Fitting a nanobody to the helical face of a MarR-type protein

A helical surface that mixes lysines and polar amides with methionine and alanine poses an awkward problem: a binder has to cover the greasy parts without stranding the charged and hydrogen-bonding groups beside them. Here that surface belonged to an HTH marR-type domain-containing protein from Methanobacteriaceae.

Target sequence: MPFEDIPTAPFISIIYREHAKYINENVKQEELSFGLHPLLIIIYRNDGISQEQLAEALHLNESTITRNLKKLEDKGLIEKIKDKRKKIIKVTPKGGNIAQKVMNYDAMWDEKIKENLTDEEYDNFLKILRKISEDLI

Starting nanobody: QVQLVESGGGLVQPGGRLRLSCAASGFTFDDFDLQWYRQSPGTERELVAAIFAKSGNTDYGDSVKGRFTISRDNAKTTVYLEMNSLKPEDTATYYCSAFDGTRMYWGRGTQVTVSS

This is the structural model for those sequences.
């Protein structure tokens, strides 16, 4: 009831911050700003992806991708490799271990969210999130 | 269909040992990350140990590090948890889980009780 007439934005902010906190507390070897986890996961899942492909997949401009890739590279999580006429991006062994941990804890985060929901509530929640997100990008 | 069946739980005195087993079927065992989680009434489920399929690396919860060991036997499609120096606070239901990169699968759990 304390939240009864509050619009969506504060709830989205709470969920976003609590997720970031959960991941960083459980992936102790490397603390990343929250936006970098998705970038690392995409690189891990797509061996040899180019910087242009990353920008397109994330709906980000190339200057933003360049800056974020530099942050991951400085932490030793990725490397850029020249392949013919372009650079491709590969995850390092250290980056791969972190990516695996993040994916496992993301799955556990979903289990945490489900704990107080029915299966129907969770399924509807996920459907609504996808619909809204697709409309915004 | 993925199935995970835990065994080896029971009642043990403080300082004792137990070995949990989790028999797995219905998936390509070698490709899955495997974990042990535990939960006491009124608490959140917590990670005890994990073994990652690709790297072979392991990870442990802080409270069990040095006392518990996770291992896998791919030929027997079984994951193990060796529990040494057991304490009353280790009392919980222990769950085996498998992760394929997207979906988490769970066993039904086995009870471990550490009491004098």
């Amino acid at each position: 009831m304390p939240f009864e007439d509050i619009p969506t934005a504060p709830f989205i902010s709470i969920i976003y911050r609590e997720h970031a906190k959960y991941i960083n507390e459980n992936v102790k070897q490397e603390e990343l700003s929250f936006g970098l986890h998705p970038l690392l996961i995409i690189i891990y899942r797509n061996d040899g992806i180019s910087q242009e492909q990353l920008a397109e997949a994330l709906h980000l401009n190339e200057s933003t991708i360049t800056r974020n890739l530099k942050k991951l590279e400085d932490k030793g999580l990725i490397e850029k490799i020249k392949d013919k006429r372009k650079k491709i991006i590969k995850v390092t062994p250290k980056g791969g271990n972190i990516a695996q941990k993040v994916m496992n804890y993301d799955a556990m985060w979903d289990e945490k969210i489900k704990e107080n929901l029915t299966d129907e509530e969770y399924d509807n929640f996920l459907k609504i999130l996808r619909k809204i997100s697709e409309d915004l990008i | 269909q993925v199935q995970l069946v835990e065994s080896g739980g029971g009642l043990v005195q403080p300082g004792g040992r137990l070995r949990l087993s989790c028999a797995a079927s219905g998936f390509t065992f070698d490709d899955f990350d495997l974990q042990w989680y535990r939960q006491s009434p009124g608490t959140e489920r917590e990670l005890v140990a994990a073994i990652f399929a690709k790297s072979g690396n392991t990870d442990y919860g802080d409270s069990v590090k040095g006392r518990f060991t996770i291992s896998r036997d791919n030929a027997k499609t079984t994951v193990y948890l060796e529990m040494n120096s057991l304490k009353p606070e280790d009392t919980a239901t222990y769950y085996c889980s498998a992760f394929d990169g997207t979906r988490m699968y769970w066993g039904r759990g086995t009870q471990v009780t550490v009491s004098s």

All structures and binding changes were computed, and none was measured in the lab. Numbering runs sequentially along each chain, not by an antibody scheme. Each candidate was made from the best design so far, the incumbent.

1. The first candidate changed the binder's serine 55 to asparagine in CDR2 and methionine 104 to phenylalanine in CDR3. Ser55 had hydrogen-bonded to target Asn97, and Met104 had rested on target Ala107 and Met108. The pair was a predicted setback. With the nanobody's placement uncertain, contacts offered no explanation.

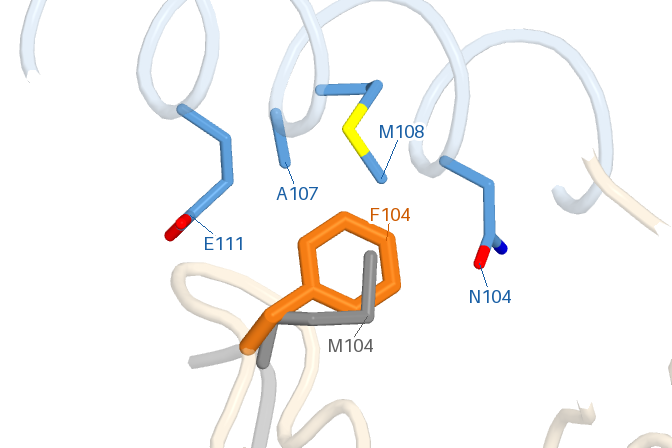
Methionine 104 to phenylalanine near target Ala107 and Met108, with the old side chain gray, the new orange and target residues blue. Dashes in these pictures mark polar contacts in a single prediction; only those that persist from model to model count as bonds in the text.

2. Next came aspartate 59 to histidine in CDR2 and threonine 102 to serine in CDR3. Asp59 had formed a salt bridge with target Lys101, while Thr102 had no consistent partner. This variant was expected to bind far less tightly than the incumbent. No reliable arrangement emerged, but losing the negative charge was a plausible cause.

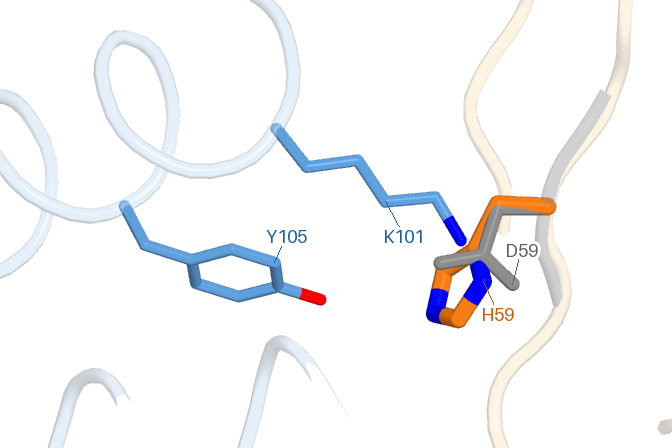
Aspartate 59 to histidine, overlaid on the incumbent's pose beside target Lys101 and Tyr105.

3. CDR3 received phenylalanine 99 to leucine and glycine 101 to lysine. Phe99 had covered target Met103, Asn104 and Ala107, and Gly101 had made a backbone hydrogen bond to target Arg45. The modelled complex weakened greatly. Its geometry was unresolved, though a lysine near that arginine might have been repelled.

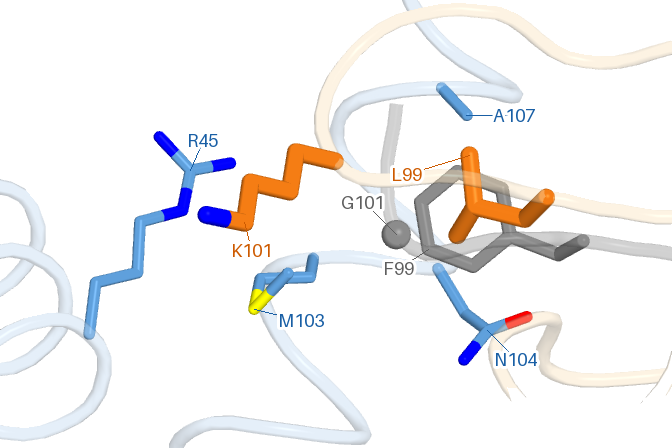
Phenylalanine 99 to leucine and glycine 101 to lysine, with target Arg45, Met103, Asn104 and Ala107.

4. Phenylalanine 52 to asparagine in CDR2 accompanied phenylalanine 99 to tyrosine. Phe52 had lain against target Gln100 and Lys101, with Phe99 farther along that helix. The prediction was a large setback, without a dependable structure. A small amide may have been a poor substitute for the ring at 52.

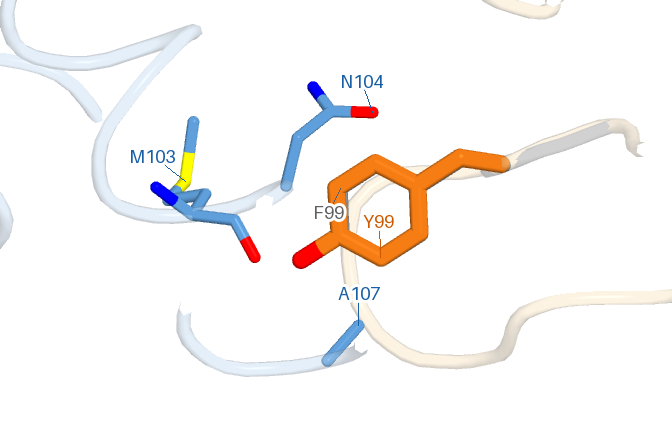
Phenylalanine 99 to tyrosine, overlaid on the incumbent's pose beside target Met103, Asn104 and Ala107.

5. Lysine 54 to leucine and aspartate 59 to glutamine both altered CDR2. Lys54 had touched and hydrogen-bonded to target Tyr44, and Asp59 had paired with target Lys101. Predicted binding was much weaker, and the placement unclear. Either lost polar interaction could have mattered.

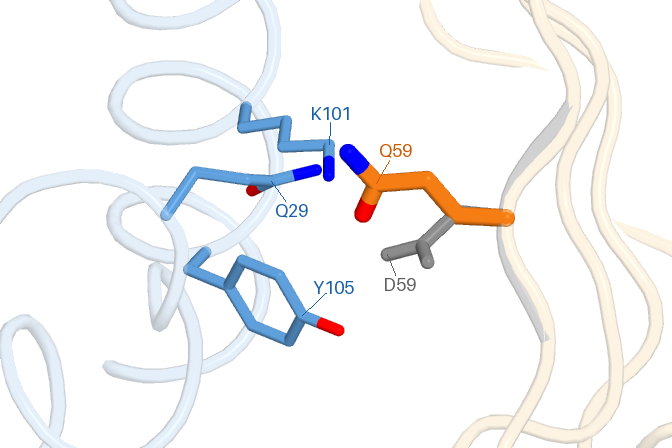
Aspartate 59 to glutamine, overlaid on the incumbent's pose near target Gln29, Lys101 and Tyr105.

6. Serine 55 to tyrosine and asparagine 57 to glycine replaced CDR2 residues that had both hydrogen-bonded to target Asn97. Owing to these replacements, the modelled complex strengthened, and this candidate became the incumbent. Tyr55 lay against target Tyr44, Val91, Pro93 and Gly96, while Gly57 held target Asn97 through a backbone hydrogen bond. Binder Asp33 also gained a hydrogen bond to target Gln100. The ring probably suited that largely nonpolar patch, and glycine may have let the loop settle, but their contributions were not separated.

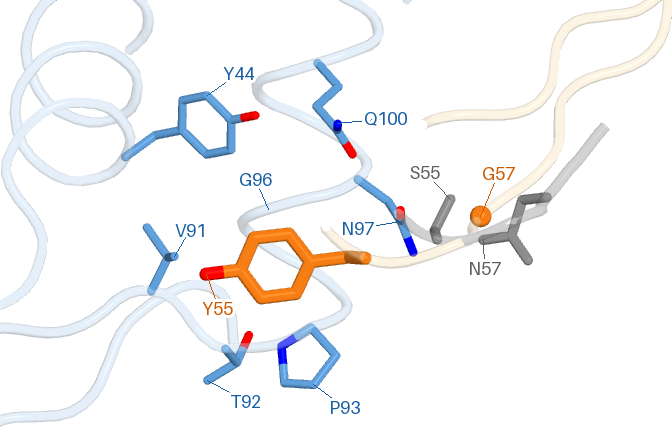
Serine 55 to tyrosine and asparagine 57 to glycine, with target Tyr44, Val91, Pro93, Gly96 and Asn97.

7. Tyrosine 55 to tryptophan and phenylalanine 99 to glutamine changed the rings facing target Pro93 and Met103, respectively. This was likely a major setback. No trustworthy pose showed why, although tryptophan may have been too bulky.

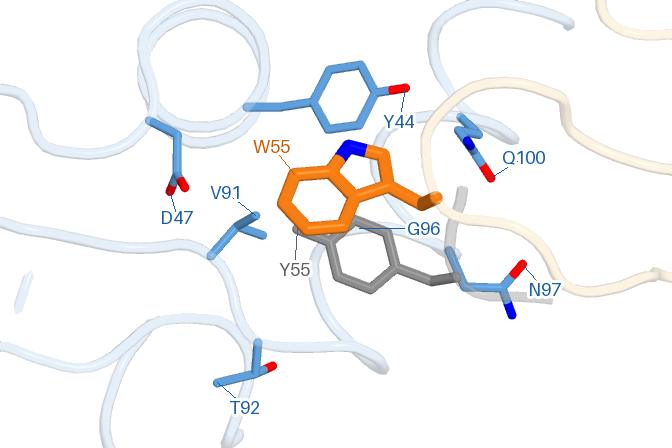
Tyrosine 55 to tryptophan among target Tyr44, Val91, Gly96 and Asn97.

8. Phenylalanine 52 to leucine and aspartate 59 to asparagine altered residues that had both contacted target Lys101. The variant was expected to bind far more weakly, and could not be placed reliably. Asparagine kept aspartate's approximate shape without its charge, which may have mattered, as may the missing ring.

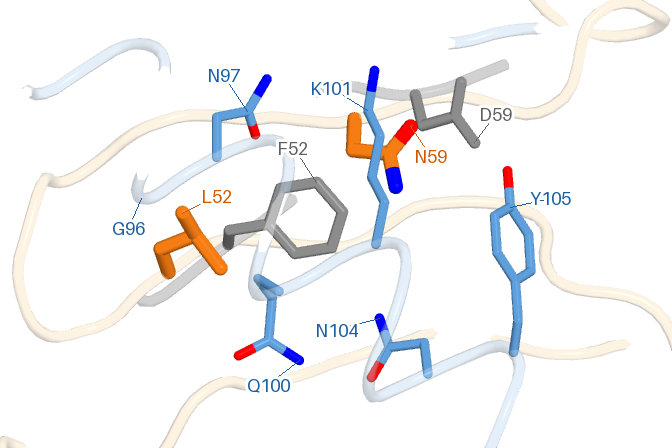
Phenylalanine 52 to leucine and aspartate 59 to asparagine, near target Gln100, Lys101 and Tyr105.

9. Tyrosine 55 to asparagine came with aspartate 59 to glutamate. The old residues had covered the target's Pro93 patch and paired with its Lys101. The computed complex weakened sharply and had no well-defined geometry. Since glutamate kept the charge, its extra length, the lost ring or both may have been responsible.

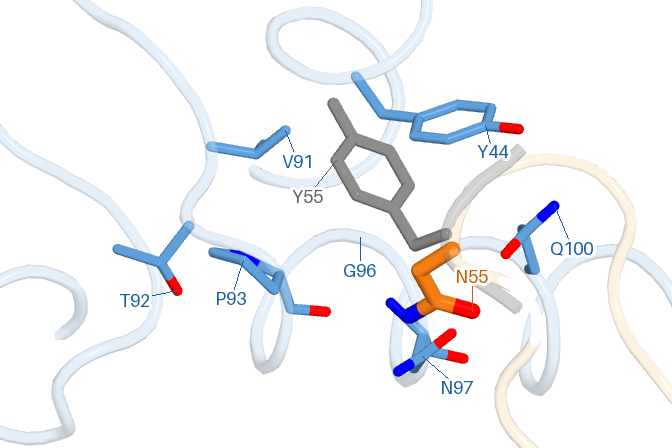
Tyrosine 55 to asparagine, overlaid on the incumbent's pose near target Tyr44, Pro93 and Gly96.

10. Tyrosine 55 to glutamate and glycine 57 to threonine changed the ring on the target's Pro93 patch and the residue bonded to its Asn97. A large setback was predicted. The structure was uncertain, but a charge on a nonpolar patch or a branched residue in the loop could have been costly.

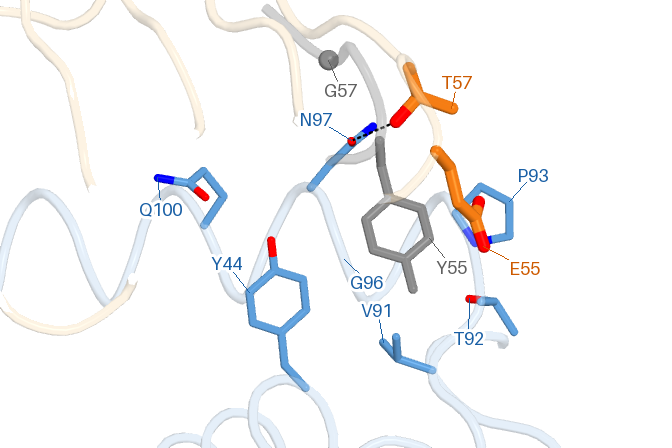
Tyrosine 55 to glutamate and glycine 57 to threonine, with target Tyr44, Pro93 and Asn97.

11. Glycine 57 to asparagine and aspartate 59 to tyrosine replaced partners of target Asn97 and Lys101. The variant was predicted to bind much less tightly. The nanobody sat differently, with Asn57 against target Glu115 and making a backbone hydrogen bond to it, and Tyr59 on target Ala107, Met108 and Glu111. The salt bridge had perhaps helped fix its position along the helix.

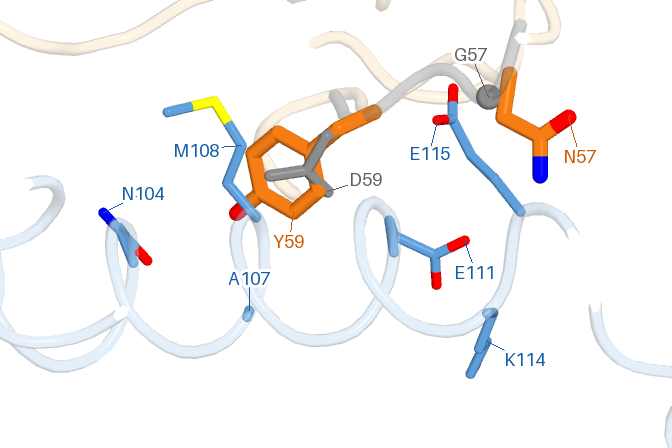
Aspartate 59 to tyrosine and glycine 57 to asparagine near target Met108, Glu111 and Glu115, with the incumbent overlaid on the candidate's pose.

12. Phenylalanine 52 to tyrosine joined tyrosine 55 to asparagine. Phe52 had touched target Gln100 and Lys101, and Tyr55 the target's Pro93 patch. The modelled complex weakened greatly. Tyr52 retained only target Gln100, Asn55 merely grazed target Asn97 and Gln100, and binder Asp33 and Gly57 lost their respective hydrogen bonds to Gln100 and Asn97. The combination apparently loosened CDR2.

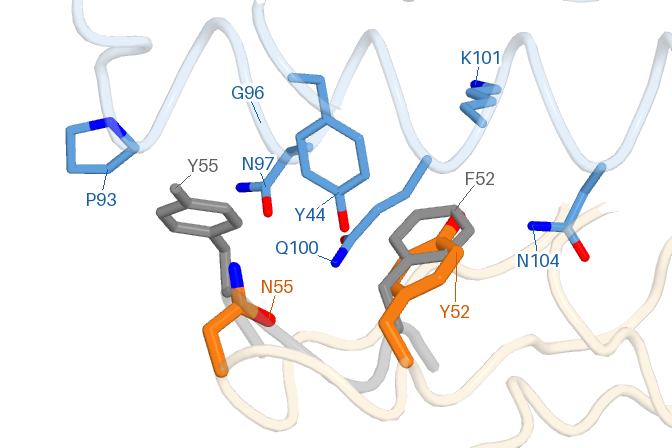
Tyrosine 55 to asparagine and phenylalanine 52 to tyrosine, with target Pro93, Asn97, Gln100 and Lys101.

13. Aspartate 33 to serine in CDR1 was paired with tyrosine 55 to asparagine. Asp33 had hydrogen-bonded to target Gln100 and Asn104, while Tyr55 had covered the target's Pro93 patch. This was likely a wash, and the incumbent stayed. Asn55 touched Pro93, and Gly57 lost its bond to target Asn97. However, Ser33 and the binder's Ala53 backbone bonded to Gln100, and binder Phe52 reached Asn97, possibly compensating for the missing ring.

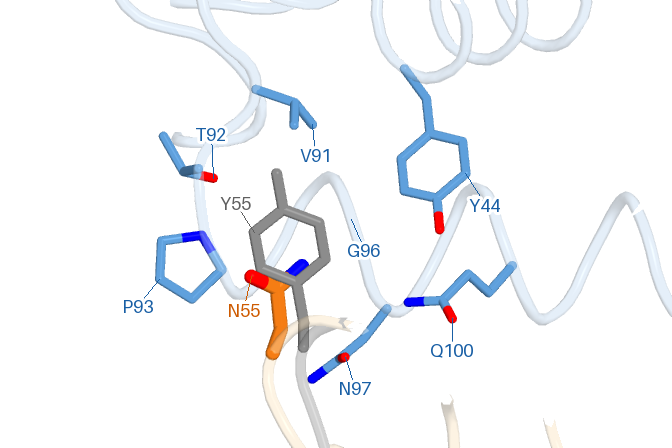
Tyrosine 55 to asparagine beside target Tyr44, Pro93, Asn97 and Gln100.

14. Glycine 57 to asparagine and methionine 104 to phenylalanine replaced partners of target Asn97 and Met108. Binding was expected to be weaker. Asn57 still bonded to Asn97 and Phe104 touched target Asn104, Ala107 and Met108, but binder Asp33 lost its bond to target Gln100. Both candidates carrying Phe104 had lost ground, suggesting an awkward fit despite its broader contact.

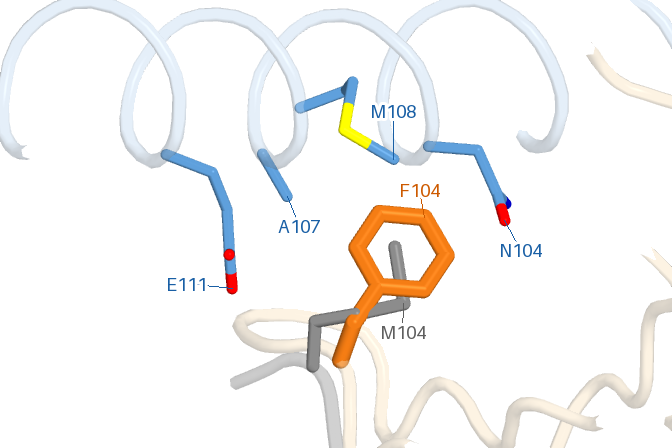
Methionine 104 to phenylalanine beside target Asn104, Ala107, Met108 and Glu111.

15. Aspartate 33 to threonine came with phenylalanine 99 to glutamate. Asp33 had bonded to target Gln100 and Asn104, and Phe99 had covered target Met103, Asn104 and Ala107. The predicted complex held about as well as before, leaving the incumbent in place. Thr33 only brushed Gln100, and Glu99 touched Ala107. Binder Gln35, Phe52 and Ala53 gained contacts with target Asn104, Asn97 and Gln100, respectively, which may have offset the losses.

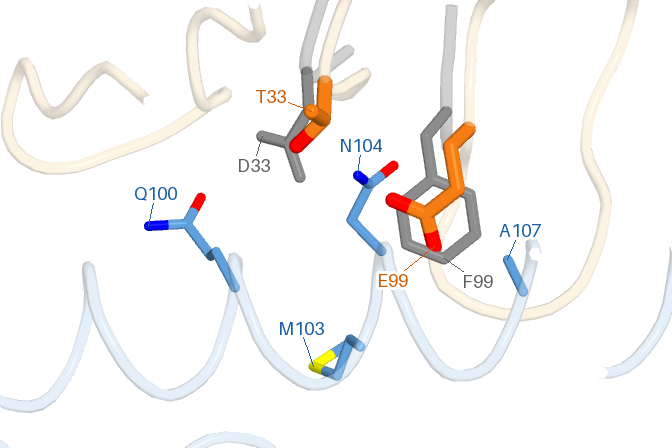
Phenylalanine 99 to glutamate and aspartate 33 to threonine, with target Gln100, Met103, Asn104 and Ala107.

16. CDR3 received phenylalanine 99 to alanine and methionine 104 to leucine. Phe99 had covered target Met103, Asn104 and Ala107, while Met104 had touched target Met108. The pair was a predicted improvement and became the incumbent. Ala99 hardly reached target Asn104, but Leu104 spanned target Ala107, Met108 and Glu111. Binder Gln35 traded its hydrogen bond to target Asn104 for packing, the binder's framework Arg45 met Met108, and Phe52 reached target Asn97. Less bulk may have let the helix sit closer.

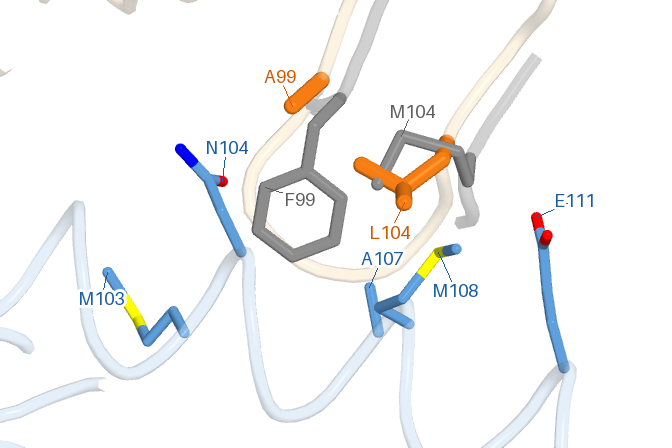
Methionine 104 to leucine and phenylalanine 99 to alanine, with target Asn104, Ala107, Met108 and Glu111.

17. Phenylalanine 52 to tyrosine accompanied threonine 102 to asparagine. Phe52 had contacted target Asn97, Gln100 and Lys101, while Thr102 had grazed target Ala107. The variant was expected to bind about as well as the incumbent and was not kept. Tyr52 preserved the ring's contacts, so its hydroxyl seemed tolerable in this setting. Asn102 hydrogen-bonded to target Arg45 without evident net benefit.

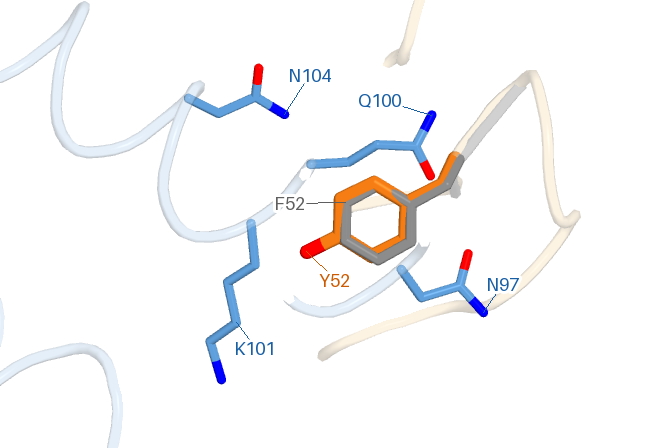
Phenylalanine 52 to tyrosine beside target Asn97, Gln100 and Lys101.

18. Glycine 56 to aspartate in CDR2 and alanine 99 to phenylalanine replaced residues that had only brushed target Asn97 and Asn104, respectively. The modelled complex weakened. Asp56 found no lasting partner, and Phe99 regained its former contacts. Binder Gln35 reverted to hydrogen bonding, while binder Arg45 and Phe52 lost their added packing. This supported the idea that bulk at 99 held the helix away, although losing Gly56 could also have hurt.

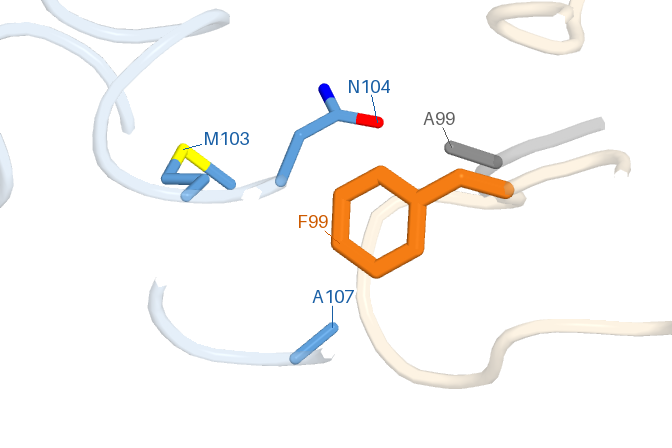
Alanine 99 to phenylalanine beside target Met103, Asn104 and Ala107.

The best design was candidate 16, carrying serine 55 to tyrosine, asparagine 57 to glycine, phenylalanine 99 to alanine and methionine 104 to leucine. It was predicted to bind far better than the starting nanobody, with moderate confidence in the modelled interface.

Final sequence: QVQLVESGGGLVQPGGRLRLSCAASGFTFDDFDLQWYRQSPGTERELVAAIFAKYGGTDYGDSVKGRFTISRDNAKTTVYLEMNSLKPEDTATYYCSAADGTRLYWGRGTQVTVSS

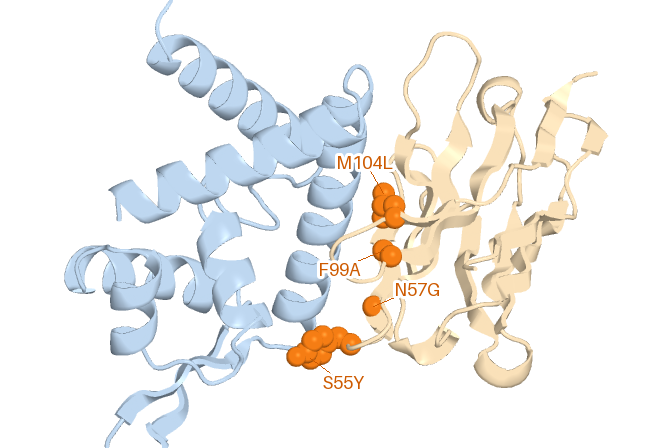
The whole final complex, with the target pale blue, the binder pale orange and side chains that differ from the start as orange spheres.

Because replacements always came in pairs, preferences at single positions remained inferences. In CDR2, the predictions favored an aromatic ring at 52 over target Asn97, Gln100 and Lys101, tyrosine at 55 on the target's Pro93 patch, and glycine at 57. Aspartate at 59, paired with target Lys101, gave the most consistent signal: despite its closeness to target Glu31 in the final model, every candidate replacing it fared far worse, even with glutamate.

In CDR3, the predictions favored a small alanine at 99 together with an aliphatic leucine at 104, and retained Gly101 against target Arg45. Binder Asp33 supplied hydrogen bonds, though small polar alternatives were tolerated in the pairs tried. The framework also contributed, with Tyr37, Arg45 and Trp106 around target Met108, Leu47 on target Tyr105, and Asp62 paired with target Lys28. The predictions argued against disturbing Asp59, removing the ring at 52, enlarging Gly57 or placing phenylalanine at 104.